Client: What are we starting from, and how does it sit on the target?

Consultant: The design is an antibody Fv, a heavy and a light variable domain, and the target is a phage tail protein from Gammaproteobacteria, possibly just one domain of it. At the outset, the modelling cannot place the antibody on it with any confidence. All structures and effects here are computed rather than measured, with each effect coming from a comparison of predicted interfaces.

Client: Here are the sequences, with residues numbered sequentially along each chain rather than by an antibody scheme.

Target: MKIFARKGELITDLLFKQTGQDSDQLEIEFYRLNPHVRGDVFTADTNVHIPEISTVKSTQSVTRSWD

Starting antibody: VH: DVQLVESGGGLVQPGGSRKLSCSASGFTFGITDMHWVRQAPEKGLEWVAYIVGGFGTAYYADTVKGRFTISRDDPKNTLFLQMTSLRSEDTAMYYCVREDFYGDEDHLNFWGQGTTLTVSS VL: DIVMTQATSSVPVTPGESVSISCRSSKSLVDRNGISFLYWFLQRPGQSPQLLIYRASTRFSGVPDRFSGSGSGTAFTLTISRLEAEDVGVYYCMQTFYNRYTFGAGTKLELK

Predicted complex (target, then binder):
Amino acid sequence: MKIFARKGELITDLLFKQTGQDSDQLEIEFYRLNPHVRGDVFTADTNVHIPEISTVKSTQSVTRSWD
Amino acid sequence: DVQLVESGGGLVQPGGSRKLSCSASGFTFGITDMHWVRQAPEKGLEWVAYIVGGFGTAYYADTVKGRFTISRDDPKNTLFLQMTSLRSEDTAMYYCVREDFYGDEDHLNFWGQGTTLTVSS
Amino acid sequence: DIVMTQATSSVPVTPGESVSISCRSSKSLVDRNGISFLYWFLQRPGQSPQLLIYRASTRFSGVPDRFSGSGSGTAFTLTISRLEAEDVGVYYCMQTFYNRYTFGAGTKLELK
């Protein structure tokens, strides 16, 4: 899904507010889906894609990602 | 200036295949979400698909899922729609549409002129 | 699946009157920050669609102030005050909150 992000908001705070998580895997996926976003803070108001926590059975989990 | 130019339409028989192209200029294509929207003659707008900038995650309308593939060639600033198993209900004007993330005014505001696909039984 | 409903398919209008067009979503379109991901487009005969309103109530640059959007969540309204003859055409609402975008069926404004 897409959400509106405000200038000055931290990416990690946005992800935590939207998903309840702040994991390295979620951050990696966020930057992958949002190639226009750089750094750890939004420098302008923008729409962003929010990663789905359990979109596919094969997760980005280090321990079981290949299943 | 932003330009979006669709091509590749024309007459196709049912069950056939066709690949539409959209040539883009005037913006950073590789980070931009791109859409196909269609409109059957004398009908409403139907969103078909979009492809996310960067890694190219794609989303499809149920009516085309499994038959159509959206793709992009970022070095060539080109968006594609590969269509297979075409049906008469796929007859439409196909629009290439840019969705912009930057600024507070630039959303789904740039539409091409469209290319017409006719699937005649 | 997100269904966008425009209950009225056609409205006969006279220049100078005010007209409202309704749009309803089968699911809420509002994010945790209070932003509704709802767009309004106008398609004049023979033209590509043009953006009028985004985020339910924000006019796109260059759109006259006689166009206003309202509503949140699941119920939305486009209002045209002091309607002009050039405002005829088909009006579409669209949701972009979910990954599979959907349009309403459209509401046609046509002169009496």

Each mutant is compared with the parent sequence, meaning the best design up to that point. What does light p.Arg32Val do?

Consultant: It is predicted to be helpful, and it becomes the parent sequence. The antibody now settles into a defined position, with light Val32, in CDR-L1, resting against target Ile3 and the helix residues Lys17 and Gln18. Arginine leaves no reliable contacts to compare, but a long, positive side chain may be unwelcome beside Lys17, where a compact, uncharged one can fit.

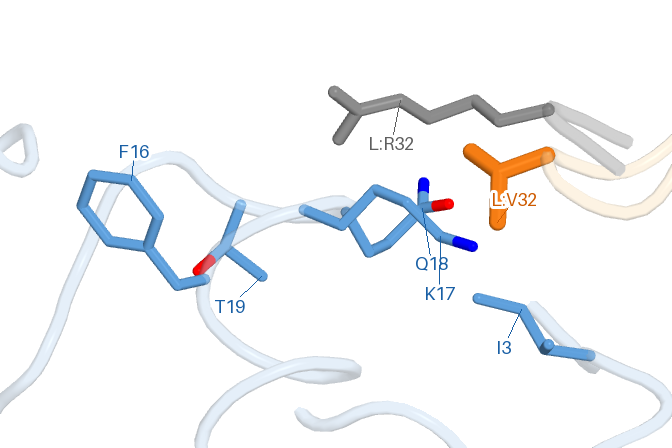
Light p.Arg32Val, with the old side chain in gray, the new one in orange and target residues, including Ile3, Lys17 and Gln18, in blue. Each close-up shows one of several predicted models, with close polar atoms joined by dashes; the text goes by what most predictions agree on, which may be fewer bonds.

Client: What about heavy p.Val52Ser, in CDR-H2?

Consultant: The predicted effect is negative. Heavy Val52 lies against target Leu33 and His49, and with serine the antibody no longer has a dependable placement. Serine is smaller and polar, so it probably offers too little surface to that patch.

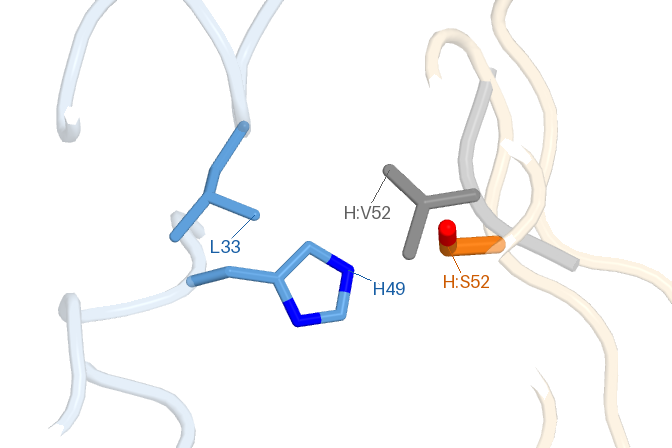
Heavy p.Val52Ser, shown with target Leu33 and His49.

Client: And heavy p.Val52Thr at the same position?

Consultant: That is predicted to be harmless, with no real gain, so valine stays. Threonine keeps the contact with target His49 but loses Leu33. It has nearly the shape of valine, which suggests that bulk matters more here than being entirely nonpolar.

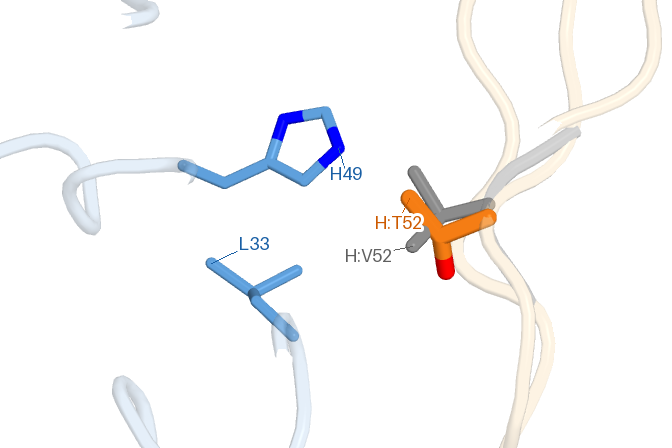
Heavy p.Val52Thr beside target Leu33 and His49.

Client: How does light p.Asp31Glu fare?

Consultant: It is predicted to be harmful. Light Asp31, in CDR-L1, touches target Ile3 and hydrogen-bonds to the backbone of Phe4. With glutamate, the arrangement of the complex becomes uncertain. The charge is the same, so the likely problem is reach: an extra methylene could carry the carboxylate past its backbone partner.

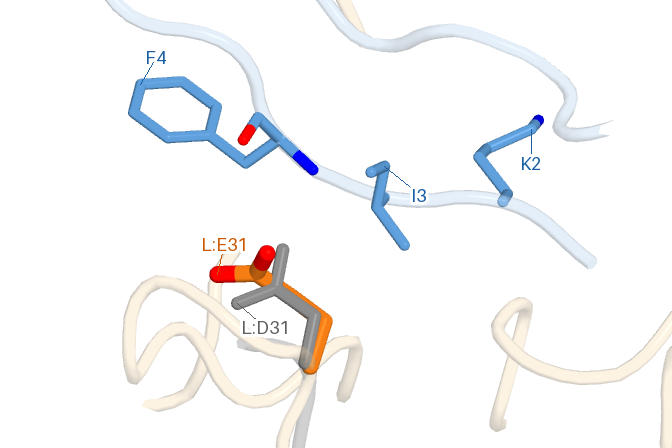
Light p.Asp31Glu, shown with target Lys2, Ile3 and Phe4.

Client: What happens with heavy p.Val52Gln?

Consultant: The predicted effect is neutral, and the parent sequence is unchanged. Glutamine gives up valine's contact with target Leu33, but it both lies against His49 and hydrogen-bonds to it, which may be an even trade. Alongside serine and threonine, this suggests that polarity is acceptable if the side chain is large enough to meet His49.

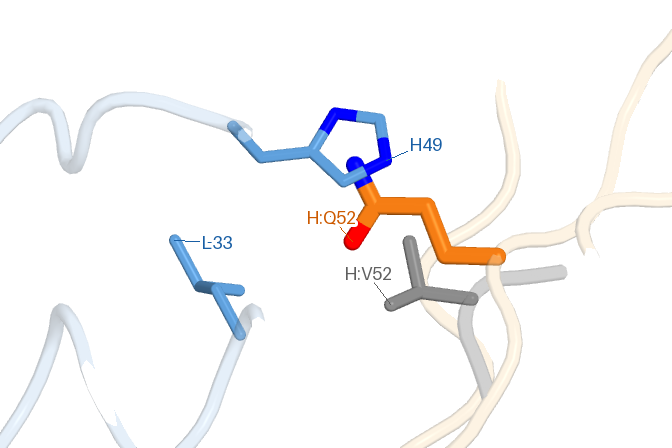
Heavy p.Val52Gln with target Leu33 and His49.

Client: In CDR-H3, what does heavy p.Phe101Leu do?

Consultant: The predicted effect is positive, and this replacement is carried forward. Heavy Phe101 contacts target Lys2, His36, Asn47 and His49, while its backbone hydrogen-bonds to Thr46. Leucine keeps all of that except His49 and adds a backbone-to-backbone hydrogen bond with Asn47. Elsewhere, heavy Ile31 gains contact with target His36, and light Val32 loses Ile3. A smaller hydrophobic side chain may let the loop sit closer to the target strand.

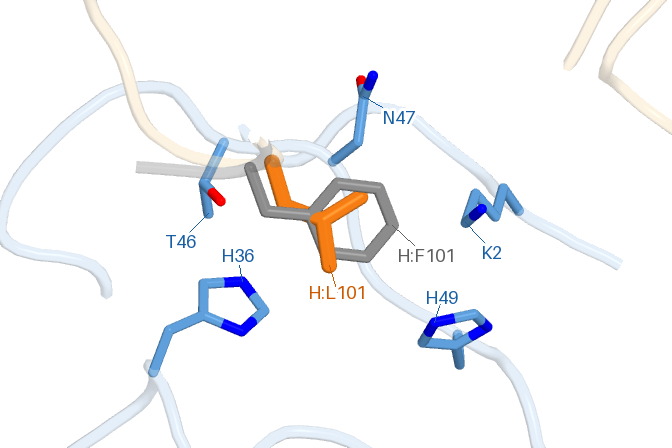
Heavy p.Phe101Leu among target Lys2, His36, Thr46, Asn47 and His49.

Client: And heavy p.Leu101Ala?

Consultant: This mutant is predicted to be harmful. Alanine preserves the backbone bonds to target Thr46 and Asn47 and still touches His36, but leucine's packing against Lys2 and Asn47 is gone. Heavy Thr57 also loses target Leu33. The position seems to need a side chain that fills the space, and leucine suits it best of those tried.

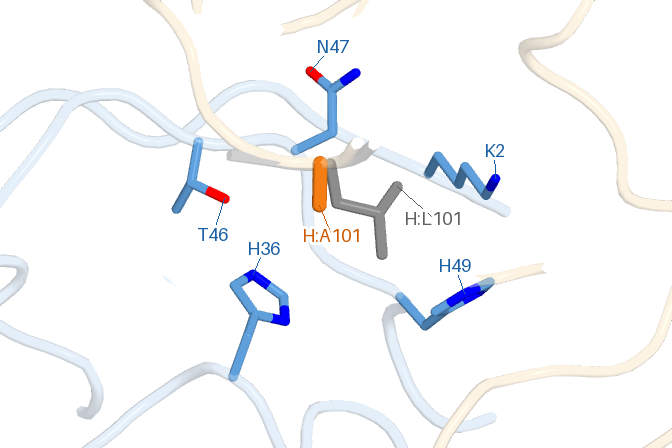
Heavy p.Leu101Ala, shown with target Lys2, His36, Thr46 and Asn47.

Client: What is the result of light p.Val32Ala?

Consultant: The predicted effect is strongly negative. Both valine and alanine touch target Lys17, so the contacts do not account for so large a drop. Valine's branch may cover the surface more fully or steady CDR-L1. Either way, removing arginine's charge does not appear to be all that valine contributes.

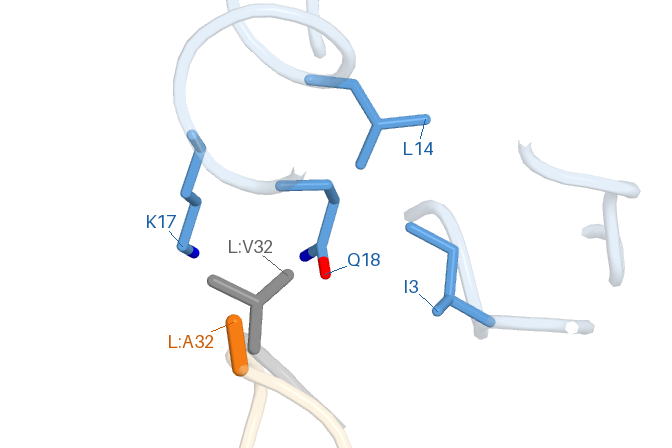
Light p.Val32Ala near target Ile3, Leu14, Lys17 and Gln18.

Client: How about light p.Asn99Ser, in CDR-L3?

Consultant: It is predicted to be harmful. Asparagine and serine each hydrogen-bond to the backbone of target Met1, so the local contact survives. Farther away, heavy Tyr102 picks up target Thr46, and heavy Asp104 comes close to target Asp45. Repulsion between those negative charges could contribute, though the link to serine is indirect.

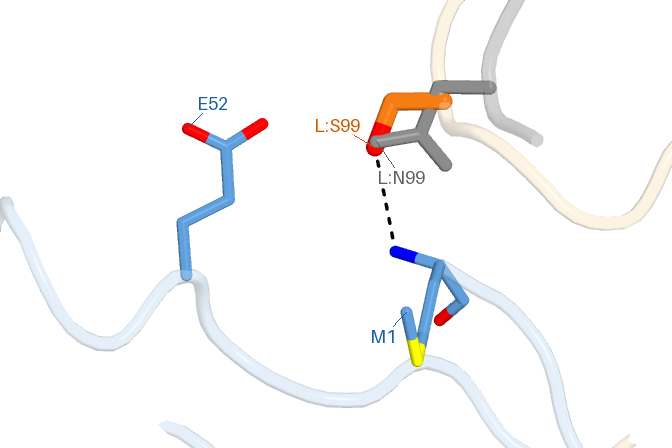
Light p.Asn99Ser with target Met1 and Glu52.

Client: What does light p.Ile35Thr change?

Consultant: It is predicted to be harmless, and isoleucine is retained. Either side chain at this CDR-L1 position leans on target Phe4. Heavy Tyr102 gains target Thr46 and light Val32 regains Ile3, without a net benefit. A smaller, partly polar branched residue seems adequate beside the ring.

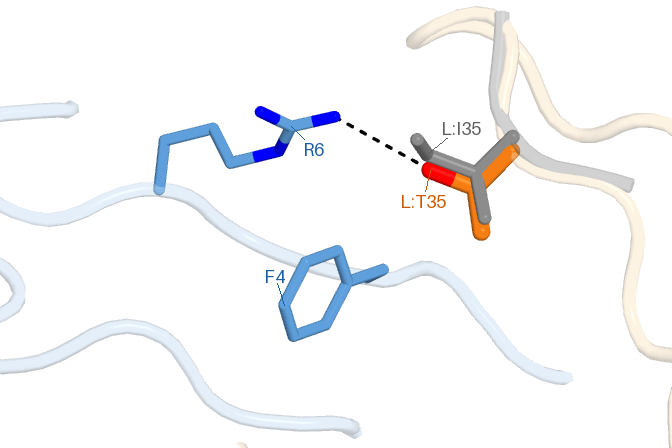
Light p.Ile35Thr beside target Phe4 and Arg6.

Client: And heavy p.Thr57Trp?

Consultant: Here the predicted effect is negative. Tryptophan contacts target Leu33 from CDR-H2, just as threonine does, so the large ring finds no new partner. Meanwhile heavy Tyr102 loses its packing against target His36. The extra bulk may nudge the heavy chain out of its preferred position.

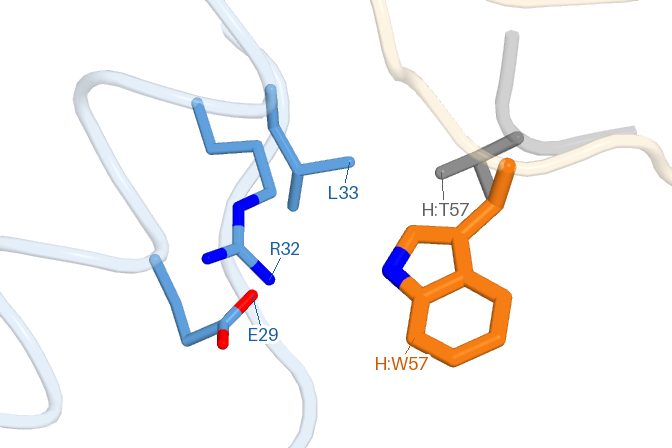
Heavy p.Thr57Trp, shown with target Glu29, Arg32 and Leu33.

Client: What comes of heavy p.His107Ile?

Consultant: It is predicted to be very harmful. Neither histidine nor isoleucine at this CDR-H3 position keeps a consistent contact with the target, and the only change is that heavy Tyr102 gains target Thr46. The contacts therefore leave the result unexplained. Histidine might support the shape of the loop from within the antibody.

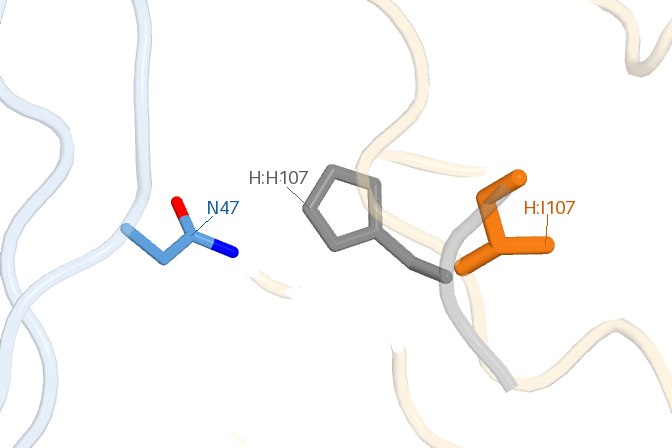
Heavy p.His107Ile with target Asn47.

Client: What does light p.Asp31Glu do now that the parent sequence carries heavy Leu101?

Consultant: The predicted effect is strongly negative. Aspartate still touches target Ile3 and bonds to the Phe4 backbone, and glutamate again leaves the antibody without a reliable placement. Seeing this in both backgrounds supports the inference that the site depends on aspartate's short reach.

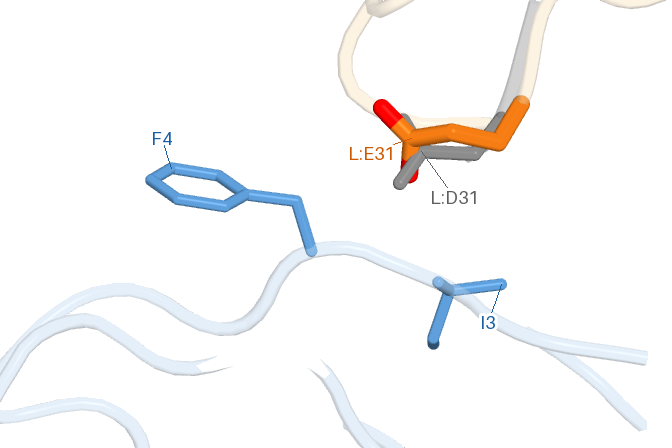
Light p.Asp31Glu next to target Ile3 and Phe4.

Client: What about light p.Phe97His, in CDR-L3?

Consultant: That replacement is predicted to be helpful, and it joins the parent sequence. Light Phe97 lies against target Met1 and Lys2, with a backbone-to-backbone hydrogen bond to Lys2. Histidine keeps that bond and the Met1 contact, but exchanges the packing on Lys2 for a side-chain hydrogen bond to its backbone. Light Tyr98 also comes to rest on Met1. A smaller ring with polar nitrogens plausibly suits an exposed strand edge, whose backbone groups need partners.

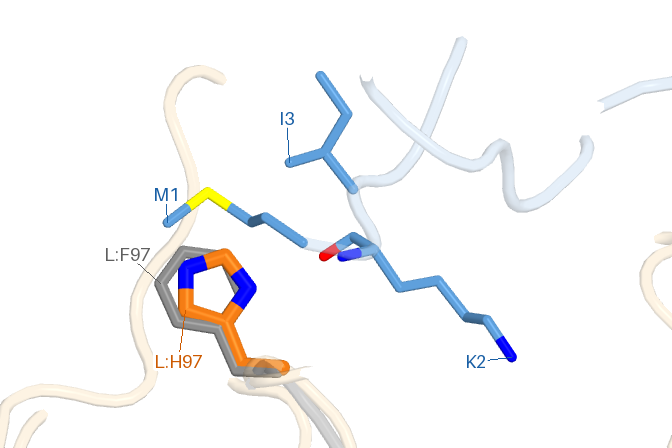
Light p.Phe97His with target Met1, Lys2 and Ile3.

Client: How does light p.Phe37Met turn out?

Consultant: It is predicted to be harmful. Light Phe37, in CDR-L1, spans target Lys2, Ile3, Phe4 and Asn47, whereas methionine reaches only Ile3. Heavy Tyr102 gains target Ala44 and Thr46, but that does not compensate. A broad, flat ring probably covers these strands in a way that a thin, flexible chain cannot.

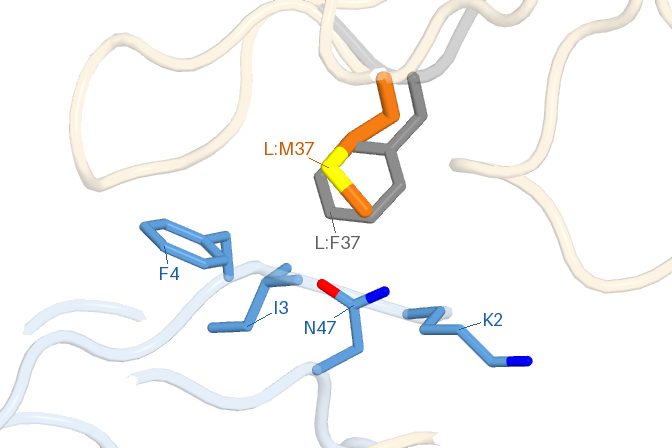
Light p.Phe37Met among target Lys2, Ile3, Phe4 and Asn47.

Client: And heavy p.Gly54Asp?

Consultant: The predicted effect is neutral, so glycine remains. Heavy Gly54, in CDR-H2, only grazes target Pro35, while aspartate makes fuller contact with it, and heavy Tyr102 adds target Thr46. There seems to be room for a side chain, but proline offers a carboxylate no complementary charge.

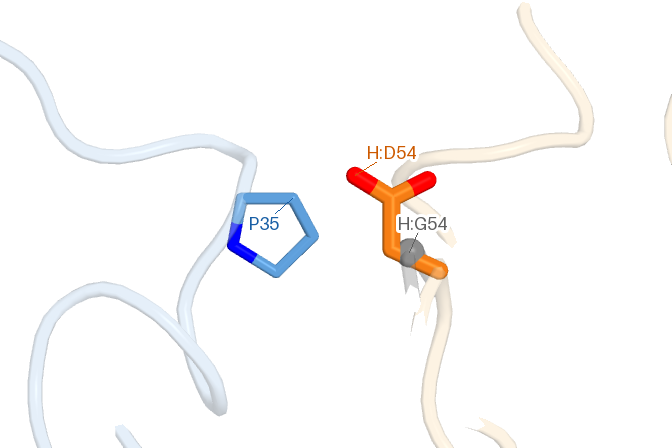
Heavy p.Gly54Asp beside target Pro35.

Client: What does light p.His97Trp do?

Consultant: This mutant is predicted to be very harmful. Histidine touches target Met1 and hydrogen-bonds to the Lys2 backbone, but with tryptophan no trustworthy arrangement emerges. The double ring is probably too large to sit so close to the strand, which fits the preference for histidine over phenylalanine.

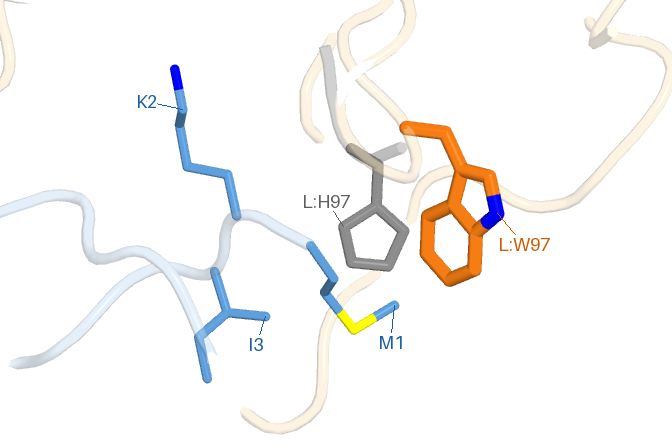
Light p.His97Trp, shown with target Met1, Lys2 and Ile3.

Client: What about light p.Ile35Val?

Consultant: It is predicted to be harmless, and the parent sequence stands. Valine keeps isoleucine's contact with target Phe4, and heavy Tyr102 gains target Ala44. As with threonine, a shorter branched side chain appears sufficient here.

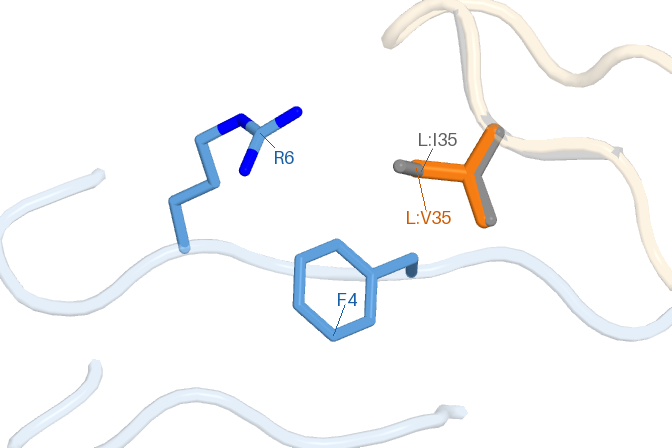
Light p.Ile35Val with target Phe4 and Arg6.

Client: Which design comes out best overall?

Consultant: The one with light p.Arg32Val + heavy p.Phe101Leu + light p.Phe97His. It is predicted to be far better than the start, although confidence in its modelled interface is only moderate and real binding is unknown.

Its sequence is: VH: DVQLVESGGGLVQPGGSRKLSCSASGFTFGITDMHWVRQAPEKGLEWVAYIVGGFGTAYYADTVKGRFTISRDDPKNTLFLQMTSLRSEDTAMYYCVREDLYGDEDHLNFWGQGTTLTVSS VL: DIVMTQATSSVPVTPGESVSISCRSSKSLVDVNGISFLYWFLQRPGQSPQLLIYRASTRFSGVPDRFSGSGSGTAFTLTISRLEAEDVGVYYCMQTHYNRYTFGAGTKLELK

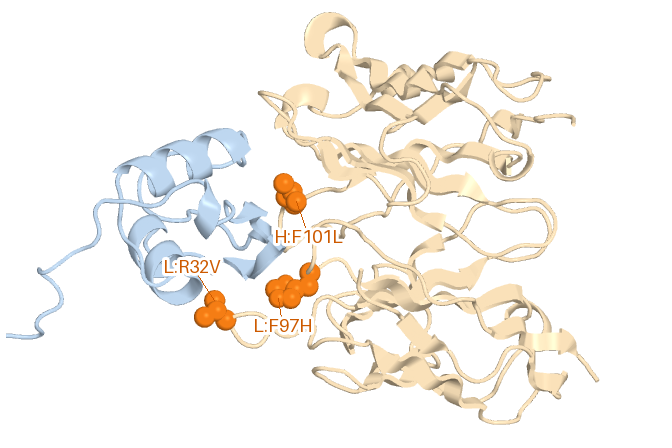
The whole final complex, with the target in pale blue, the antibody in pale orange and the side chains that differ from the start as orange spheres.

Client: So what does this target want from a binder?

Consultant: The predictions favor short, well-placed hydrogen-bonding groups along the target's first strand. Light Asn99, His97 and Asp31 meet the backbone of target Met1, Lys2 and Phe4, respectively. Target Lys2 also forms salt bridges with heavy Asp33 and Glu99, and light Asn33 hydrogen-bonds to target Phe4, Arg6, Glu9 and Lys17, though no mutant tests those antibody residues.

Around that strand, they favor hydrophobic side chains of the proper size: an aromatic ring at light 37, valine at light 32 against target Lys17, and leucine at heavy 101 against target Lys2 and His36, with its backbone bonded to Thr46 and Asn47. Heavy 52 accepts valine, threonine or glutamine against target His49, light 35 accepts isoleucine, valine or threonine against Phe4, and heavy 54 tolerates aspartate.

The predictions disfavor extra length or bulk at light 31, light 97 and heavy 57, arginine at light 32, and methionine at light 37. They also disfavor shrinking light 32 or heavy 101 to alanine, or heavy 52 or light 99 to serine. And they favor keeping heavy His107, even though it has no lasting contact with the target.